# Designing a minibinder against Immunity protein 50

How does a small protein hold on to a surface that is both greasy and acidic? The site on Immunity protein 50 sets leucines, isoleucine and alanines, mostly on β-strands, beside aspartates and glutamates. Burying hydrocarbon is favorable, but stripping water from a carboxylate is costly unless something takes its place.

Target sequence: MRITLTALHSDPSSALWVDFRCAFGEGRGQWLGAPPQVAQEHEVELSLEDEFRWQHNLWASAGPEPQMTRDKDGLHITGQLLQVDEDGGAALAIGASIILLSVQGCTRPLPGFISLLARQVSLQPLAL

Starting binder, 80 residues: MQILLYSGPFPFFYDDDGYIIVIQFTDDGPHIIQVVDVRGKSPAEIYQIALNILMKLWREKKRRRARARRRSRGGRRRRR

Co-folded model of the target and the binder:
């Protein structure tokens, strides 16, 4: 997923967090690469380490439009849930990008549109 | 760890010769870790094969992280 960095934040844990813009809106996540600069463009792997549970932090969405927003609670993503395997391994499409995540308790027919709230977000820059 | 798919209109790596090329990005740069022959398969079949490969590799990554956490609790100083 291609992003543009818009802000950098250091927190008391010494972790580097970044704000970014992408084709689907705006996000925030922990930066796992060498320290970047604002306005840099990167191709990144976006990872969601949360345990997602149906109707708790992952639920059905009405709209087909992929979206990403951030607020004080975390990262909000709307996309198409393509499949959930028996072990809870799942694939979420947001535009042409695929995000792999853990989902428990999903009972809706798939594929289907969902929204989620993620709080354990990381960004791994790719050396392209 | 992310697997990048380059070539074609798919979100996964696919070359014009009919192969899925799986690339792992490491601190040392990109490495080809798997090549899958998909000659004669439809675009929908190729997409599903690539998706299943990504989910398998993601599960392996999760298992390695879980093992590393158990070893850290058993023998390393806490740093977080």

All structures and binding outcomes here come from computation rather than measurement. Each variant mutates the running best, initially the starting binder, and is compared with it.

Variant 1. Leu51Asn and Arg59Phe both fall in the binder's helix. Leu51 lies against target Gln83 and Ala91, while Arg59 forms salt bridges with target Asp85 and Asp87. Predicted affinity decreases sharply, and no reliable bound structure emerges. Losing a nonpolar contact and a charge pairing could each contribute.

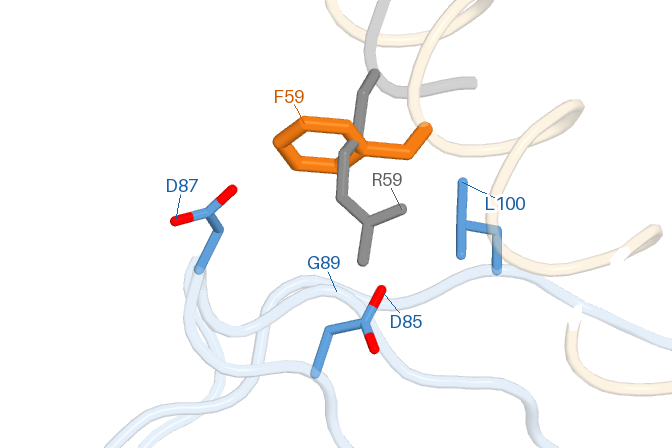
Arg59Phe near target Asp85, Asp87, Gly89 and Leu100, with the old side chain gray, the new one orange and target residues blue. Throughout, dashed lines are the polar contacts of just the one model drawn; the text counts only contacts that most of the models share.

Variant 2. Phe25Val and Trp58Val shrink two aromatics. Phe25, on the binder's third strand, touches target residues Leu126 to Leu128, and the helical Trp58 covers target Gly89, Leu100, Leu101 and Ser102. The result is a large decrease in predicted affinity, with no trustworthy pose. Valine probably cannot fill the space left by one or both rings.

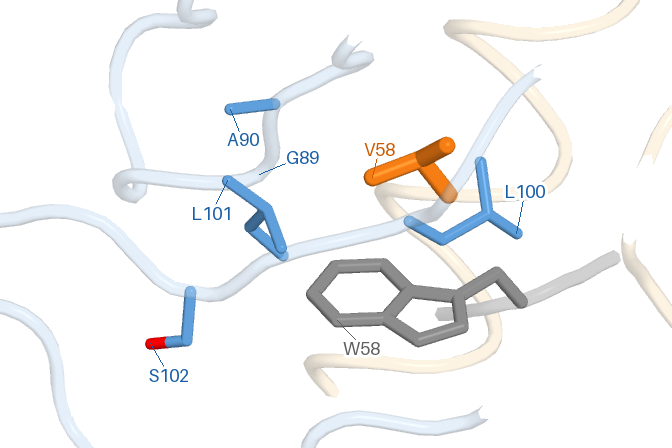
Trp58Val beside target Gly89, Ala90, Leu100, Leu101 and Ser102.

Variant 3. Gln2Asn and Leu4Val shorten two residues of the binder's first strand, neither in steady contact with the target. Predicted affinity is essentially unchanged. Both replacements stay off the interface, and although binder Tyr6 gains a hydrogen bond to target Glu43, the starting design remains the running best.

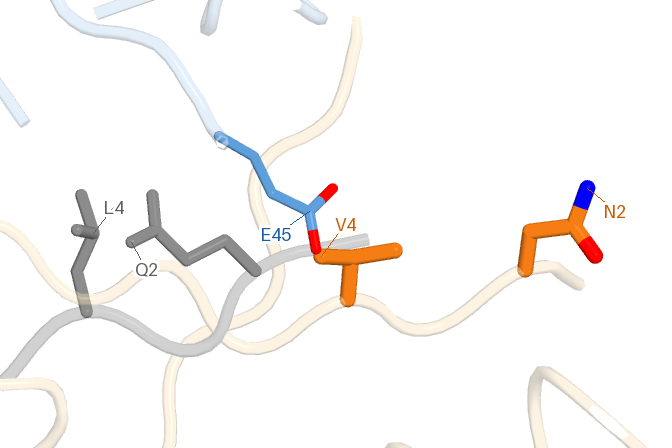
Leu4Val and Gln2Asn with target Glu45, the old binder laid onto the new pose.

Variant 4. Arg59Lys and Lys61Arg exchange the basic residues of the helix. Arg59 pairs with target Asp85 and Asp87, and Lys61 with target Glu45. Predicted affinity increases, and both mutations carry forward. The salt bridges all survive, while binder Leu54 picks up target Ile98 and Trp58 lets go of target Ser102. The new side chains may suit their acidic partners' geometry better, but neither mutation can be credited alone.

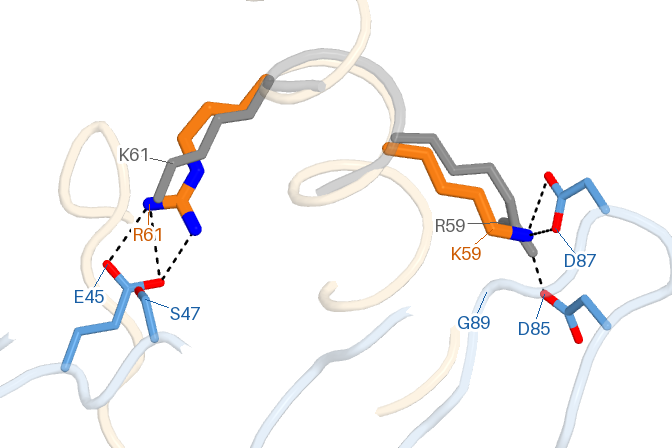
Arg59Lys and Lys61Arg with target Glu45, Ser47, Asp85, Asp87 and Gly89.

Variant 5. Leu51Lys places a charge where leucine rests on target Leu82, Gln83 and Ala91. This time predicted affinity decreases steeply. The lysine reaches target Leu82, Ala91 and Ile98 and hydrogen-bonds to Gln83, while binder Gln48 loses its own bond to that residue. One hydrogen bond is probably poor payment for putting an ammonium group among nonpolar neighbors.

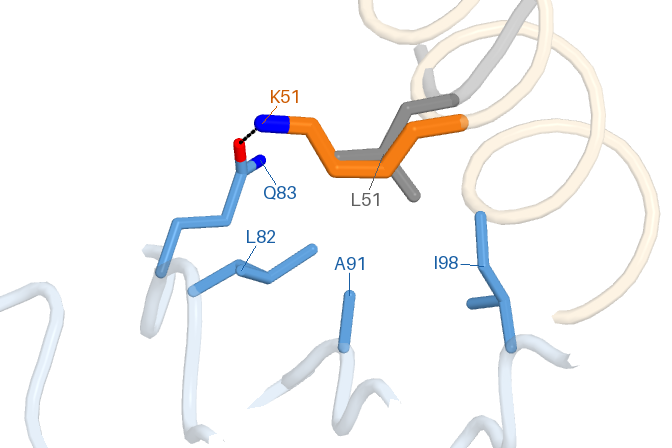
Leu51Lys among target Leu82, Gln83, Ala91 and Ile98.

Variant 6. Pro11Trp changes a residue of the binder's second strand that has no steady target contact in the running best. Predicted affinity increases greatly, and the mutation is kept. The indole settles against target Glu43 and Leu128. Binder Tyr6 also gains contacts with target Met1 and Ala96, including a backbone hydrogen bond to Ala96, though a few helix contacts lapse. The gain plausibly reflects both newly buried surface and better strand pairing.

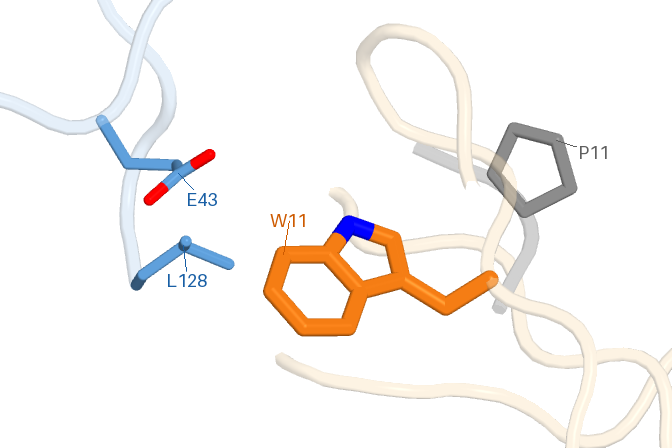
Pro11Trp with target Glu43 and Leu128, the old binder laid onto the new pose.

Variant 7. Leu4Ala trims a strand residue that grazes target Ala96, and Gln48Leu replaces a helix residue hydrogen-bonded to target Gln83. Predicted affinity decreases. Neither new side chain holds a steady target contact. The lost hydrogen bond may matter, as may alanine's weaker support for a strand, but the two effects cannot be separated.

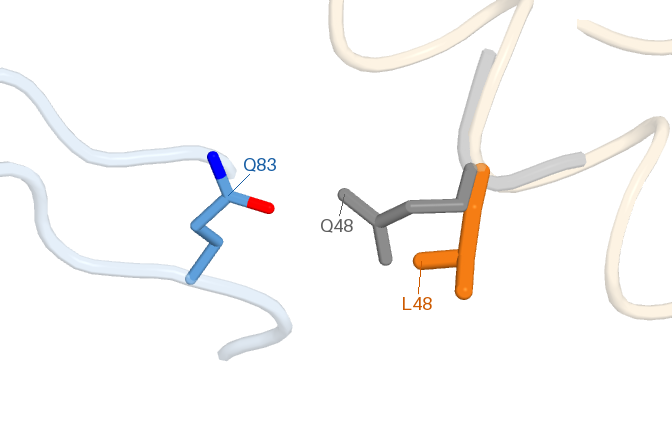
Gln48Leu next to target Gln83.

Variant 8. Gly8Lys adds a side chain to a binder loop that skims target Glu45 and Leu126. With it comes Leu51Asn, at the contact with target Leu82 and Gln83. A large decrease in predicted affinity follows, and the binder cannot be placed with confidence. Asparagine may again be too polar for position 51, or the loop may need glycine's flexibility.

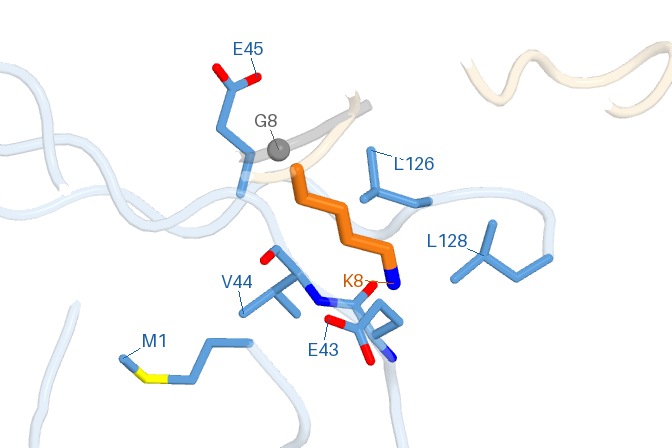
Gly8Lys near target Glu43, Glu45 and Leu126, the variant laid onto the earlier design's pose.

Variant 9. Leu51Gly removes the side chain touching target Leu82 and Gln83, while Lys59Phe replaces the partner of target Asp85 and Asp87. Together they decrease predicted affinity markedly. Gly51 only brushes Gln83, and Phe59 leans on Asp87 with no charge to offer. Lost packing, lost salt bridges and glycine's tendency to loosen a helix are all possible causes.

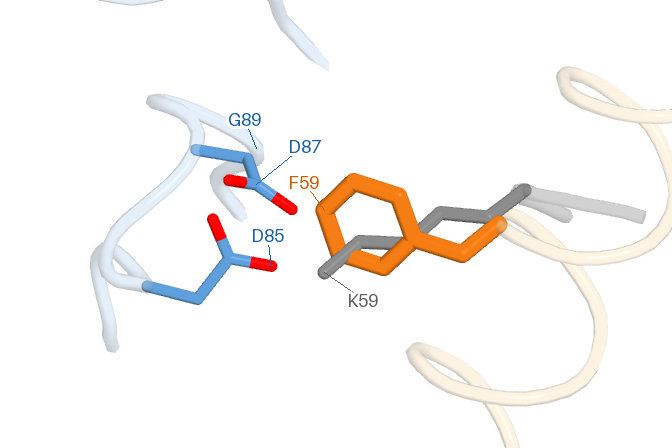
Lys59Phe beside target Asp85, Asp87 and Gly89.

Variant 10. Leu5Ile alters a first-strand residue lying on target Ile98, and Lys59Ile alters the lysine bridging target Asp85 and Asp87. Predicted affinity decreases. Ile5 keeps its contact, but Ile59 makes no steady one, and binder Met55 slips off target Gly89. The missing salt bridges are the likelier cause, though the mutations are not tested apart.

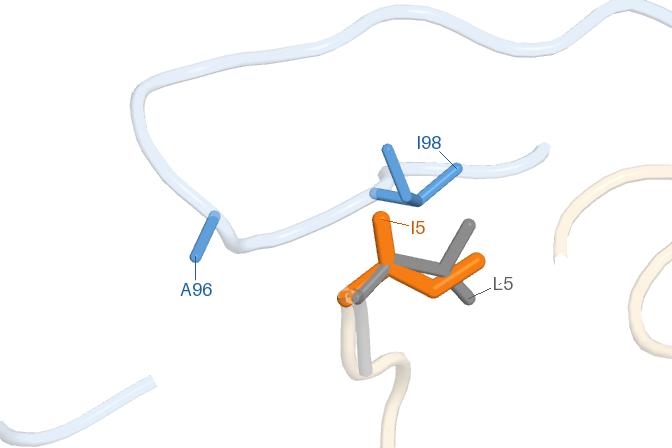
Leu5Ile with target Ala96 and Ile98.

Variant 11. His31Phe sits on the binder's fourth strand, where histidine has no steady contact with the target. Predicted affinity holds about level, and the mutation is not kept. Phenylalanine makes no lasting contact either, so its extra hydrophobicity presumably has nothing on the target to act on.

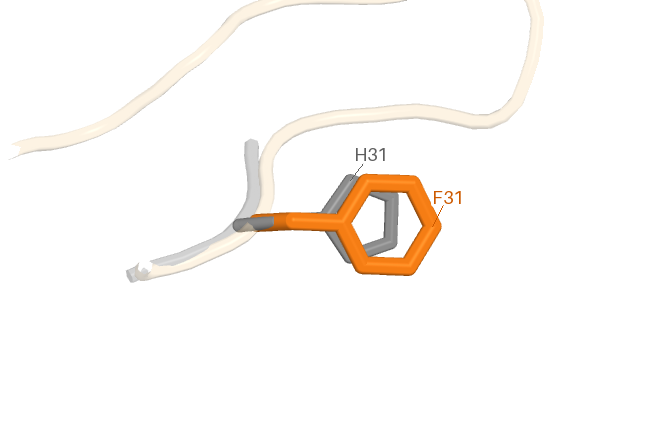
His31Phe, with no target residue close enough to draw.

Variant 12. Leu54Tyr puts an aromatic ring at the helix position that meets target Ile98 and Leu100. Predicted affinity decreases by a wide margin. Tyrosine touches the same two residues, but binder Tyr6 loses target Met1 and binder Tyr47 loses target Leu82. The larger side chain may be propping the two surfaces apart.

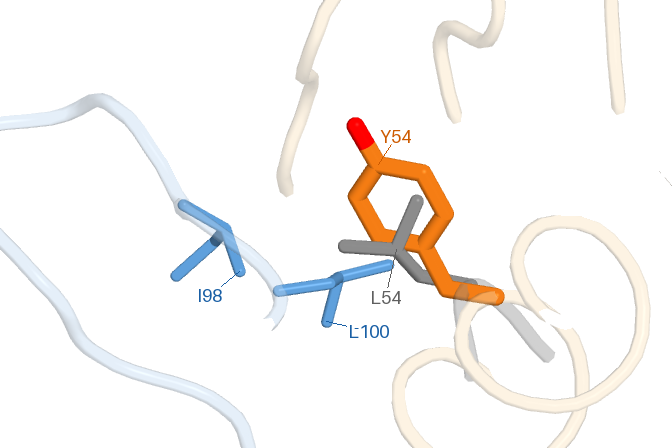
Leu54Tyr against target Ile98 and Leu100.

Variant 13. Leu4Met changes the residue grazing target Ala96, and Gln48Arg the one hydrogen-bonded to target Gln83. Predicted affinity hardly moves, so the running best stands. Met4 still skims Ala96, Arg48 has no steady partner, and binder Leu51 regains target Ala91. The Gln48 hydrogen bond thus looks dispensable, and its loss alone is unlikely to explain variant 7.

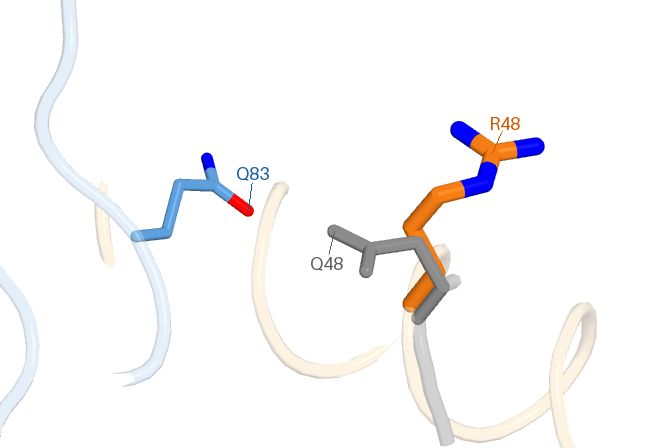
Gln48Arg next to target Gln83.

Variant 14. Leu54Phe brings a ring with no hydroxyl to the leucine's place on target Ile98 and Leu100. There is a large decrease in predicted affinity. Phenylalanine keeps both contacts, while binder Trp58 loses target Leu101 and binder Pro9 loses target Leu126. Since tyrosine behaves similarly, the ring's bulk and flat shape seem a better explanation than polarity.

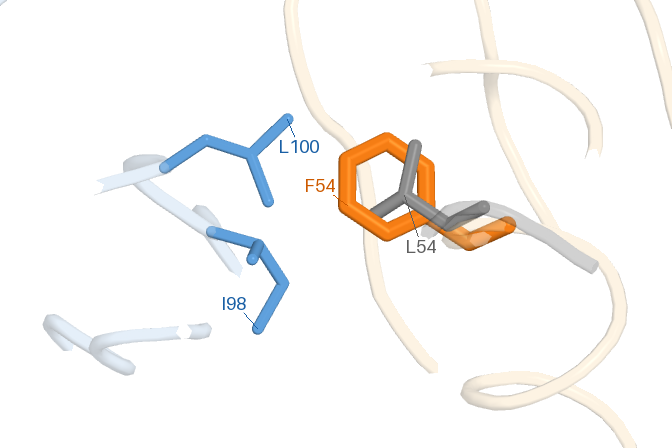
Leu54Phe against target Ile98 and Leu100.

Variant 15. Leu51Met and Lys59Met put methionine at the contact with target Leu82 and Gln83 and at the salt bridges to target Asp85 and Asp87. Predicted affinity decreases heavily. Met51 shifts toward target Ala91 and Ile98, much as lysine did, and Met59 makes only a glancing contact with Asp87. A long chain may fit poorly at 51, compounding the loss of charge at 59.

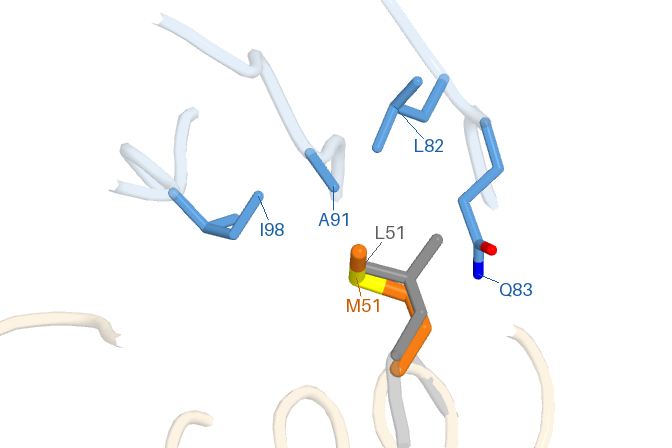
Leu51Met among target Leu82, Gln83, Ala91 and Ile98.

Variant 16. Phe10Trp enlarges a second-strand residue with no steady target contact, and Leu51Val shortens the side chain on target Leu82 and Gln83. Predicted affinity increases, and both mutations join the running best. Val51 preserves those two contacts, Trp10 stays off the interface, and binder Pro9 loses target Leu126. Compact valine may fit more comfortably, but the contacts do not explain the gain or assign it to either mutation.

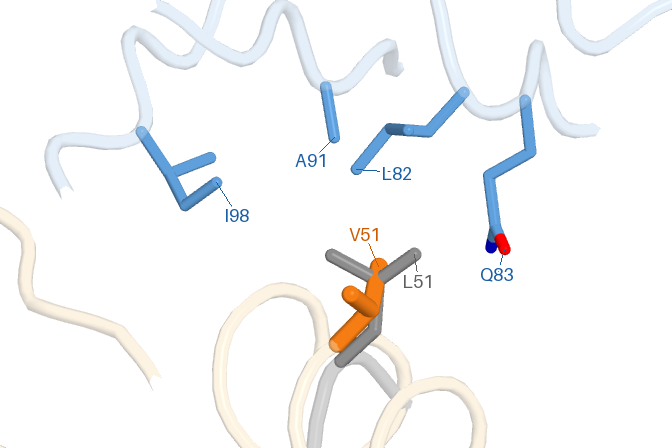
Leu51Val among target Leu82, Gln83, Ala91 and Ile98.

Variant 17. Phe25Tyr adds a hydroxyl to the ring resting on target Leu128, and Arg63Glu reverses a helix charge that has no steady target partner. Predicted affinity stays much the same, and neither is kept. Tyr25 holds on to Leu128 and Glu63 remains unpaired, which suggests that both positions have some latitude.

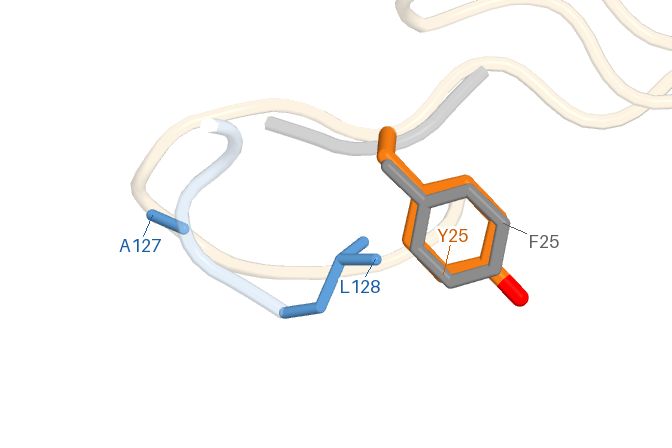
Phe25Tyr beside target Ala127 and Leu128.

The best design overall is variant 16, which carries Phe10Trp, Pro11Trp, Leu51Val, Arg59Lys and Lys61Arg. Its predicted affinity is far above the starting binder's, and its interface is modelled with confidence.

Final binder: MQILLYSGPWWFFYDDDGYIIVIQFTDDGPHIIQVVDVRGKSPAEIYQIAVNILMKLWKERKRRRARARRRSRGGRRRRR

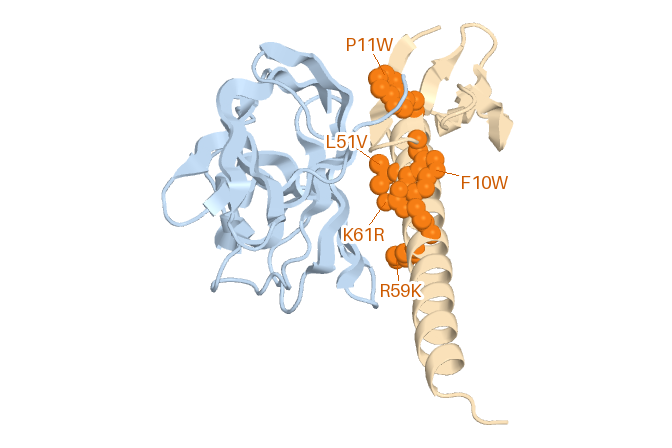
The final complex, with the target pale blue, the binder pale orange and side chains that differ from the start as orange spheres.

The predictions favor a binder that holds this target with both strands and a helix. In the final model, binder Tyr6 makes backbone hydrogen bonds with target Ala96 and Ile98, while Leu5 and Ser7 also meet Ile98. Tryptophan at binder position 11, against target Glu43 and Leu128, gives the clearest gain from a single mutation, and either phenylalanine or tyrosine at 25 covers Leu128 too.

Along the helix, the predictions favor a compact, branched, nonpolar residue at 51 and leucine at 54. Met55 and Trp58 supply broad cover around target Gly89, although neither is tested alone. Positive charges belong at 59, facing target Asp85 and Asp87, and at 61, facing target Glu45. Positions 2, 31 and 63 appear tolerant. The changes to avoid are aromatic rings at 54 and lysine at 51 and, on the less certain evidence of paired mutations, asparagine, glycine or methionine at 51, an uncharged residue at 59, and shrinking the aromatics at 25 and 58 together.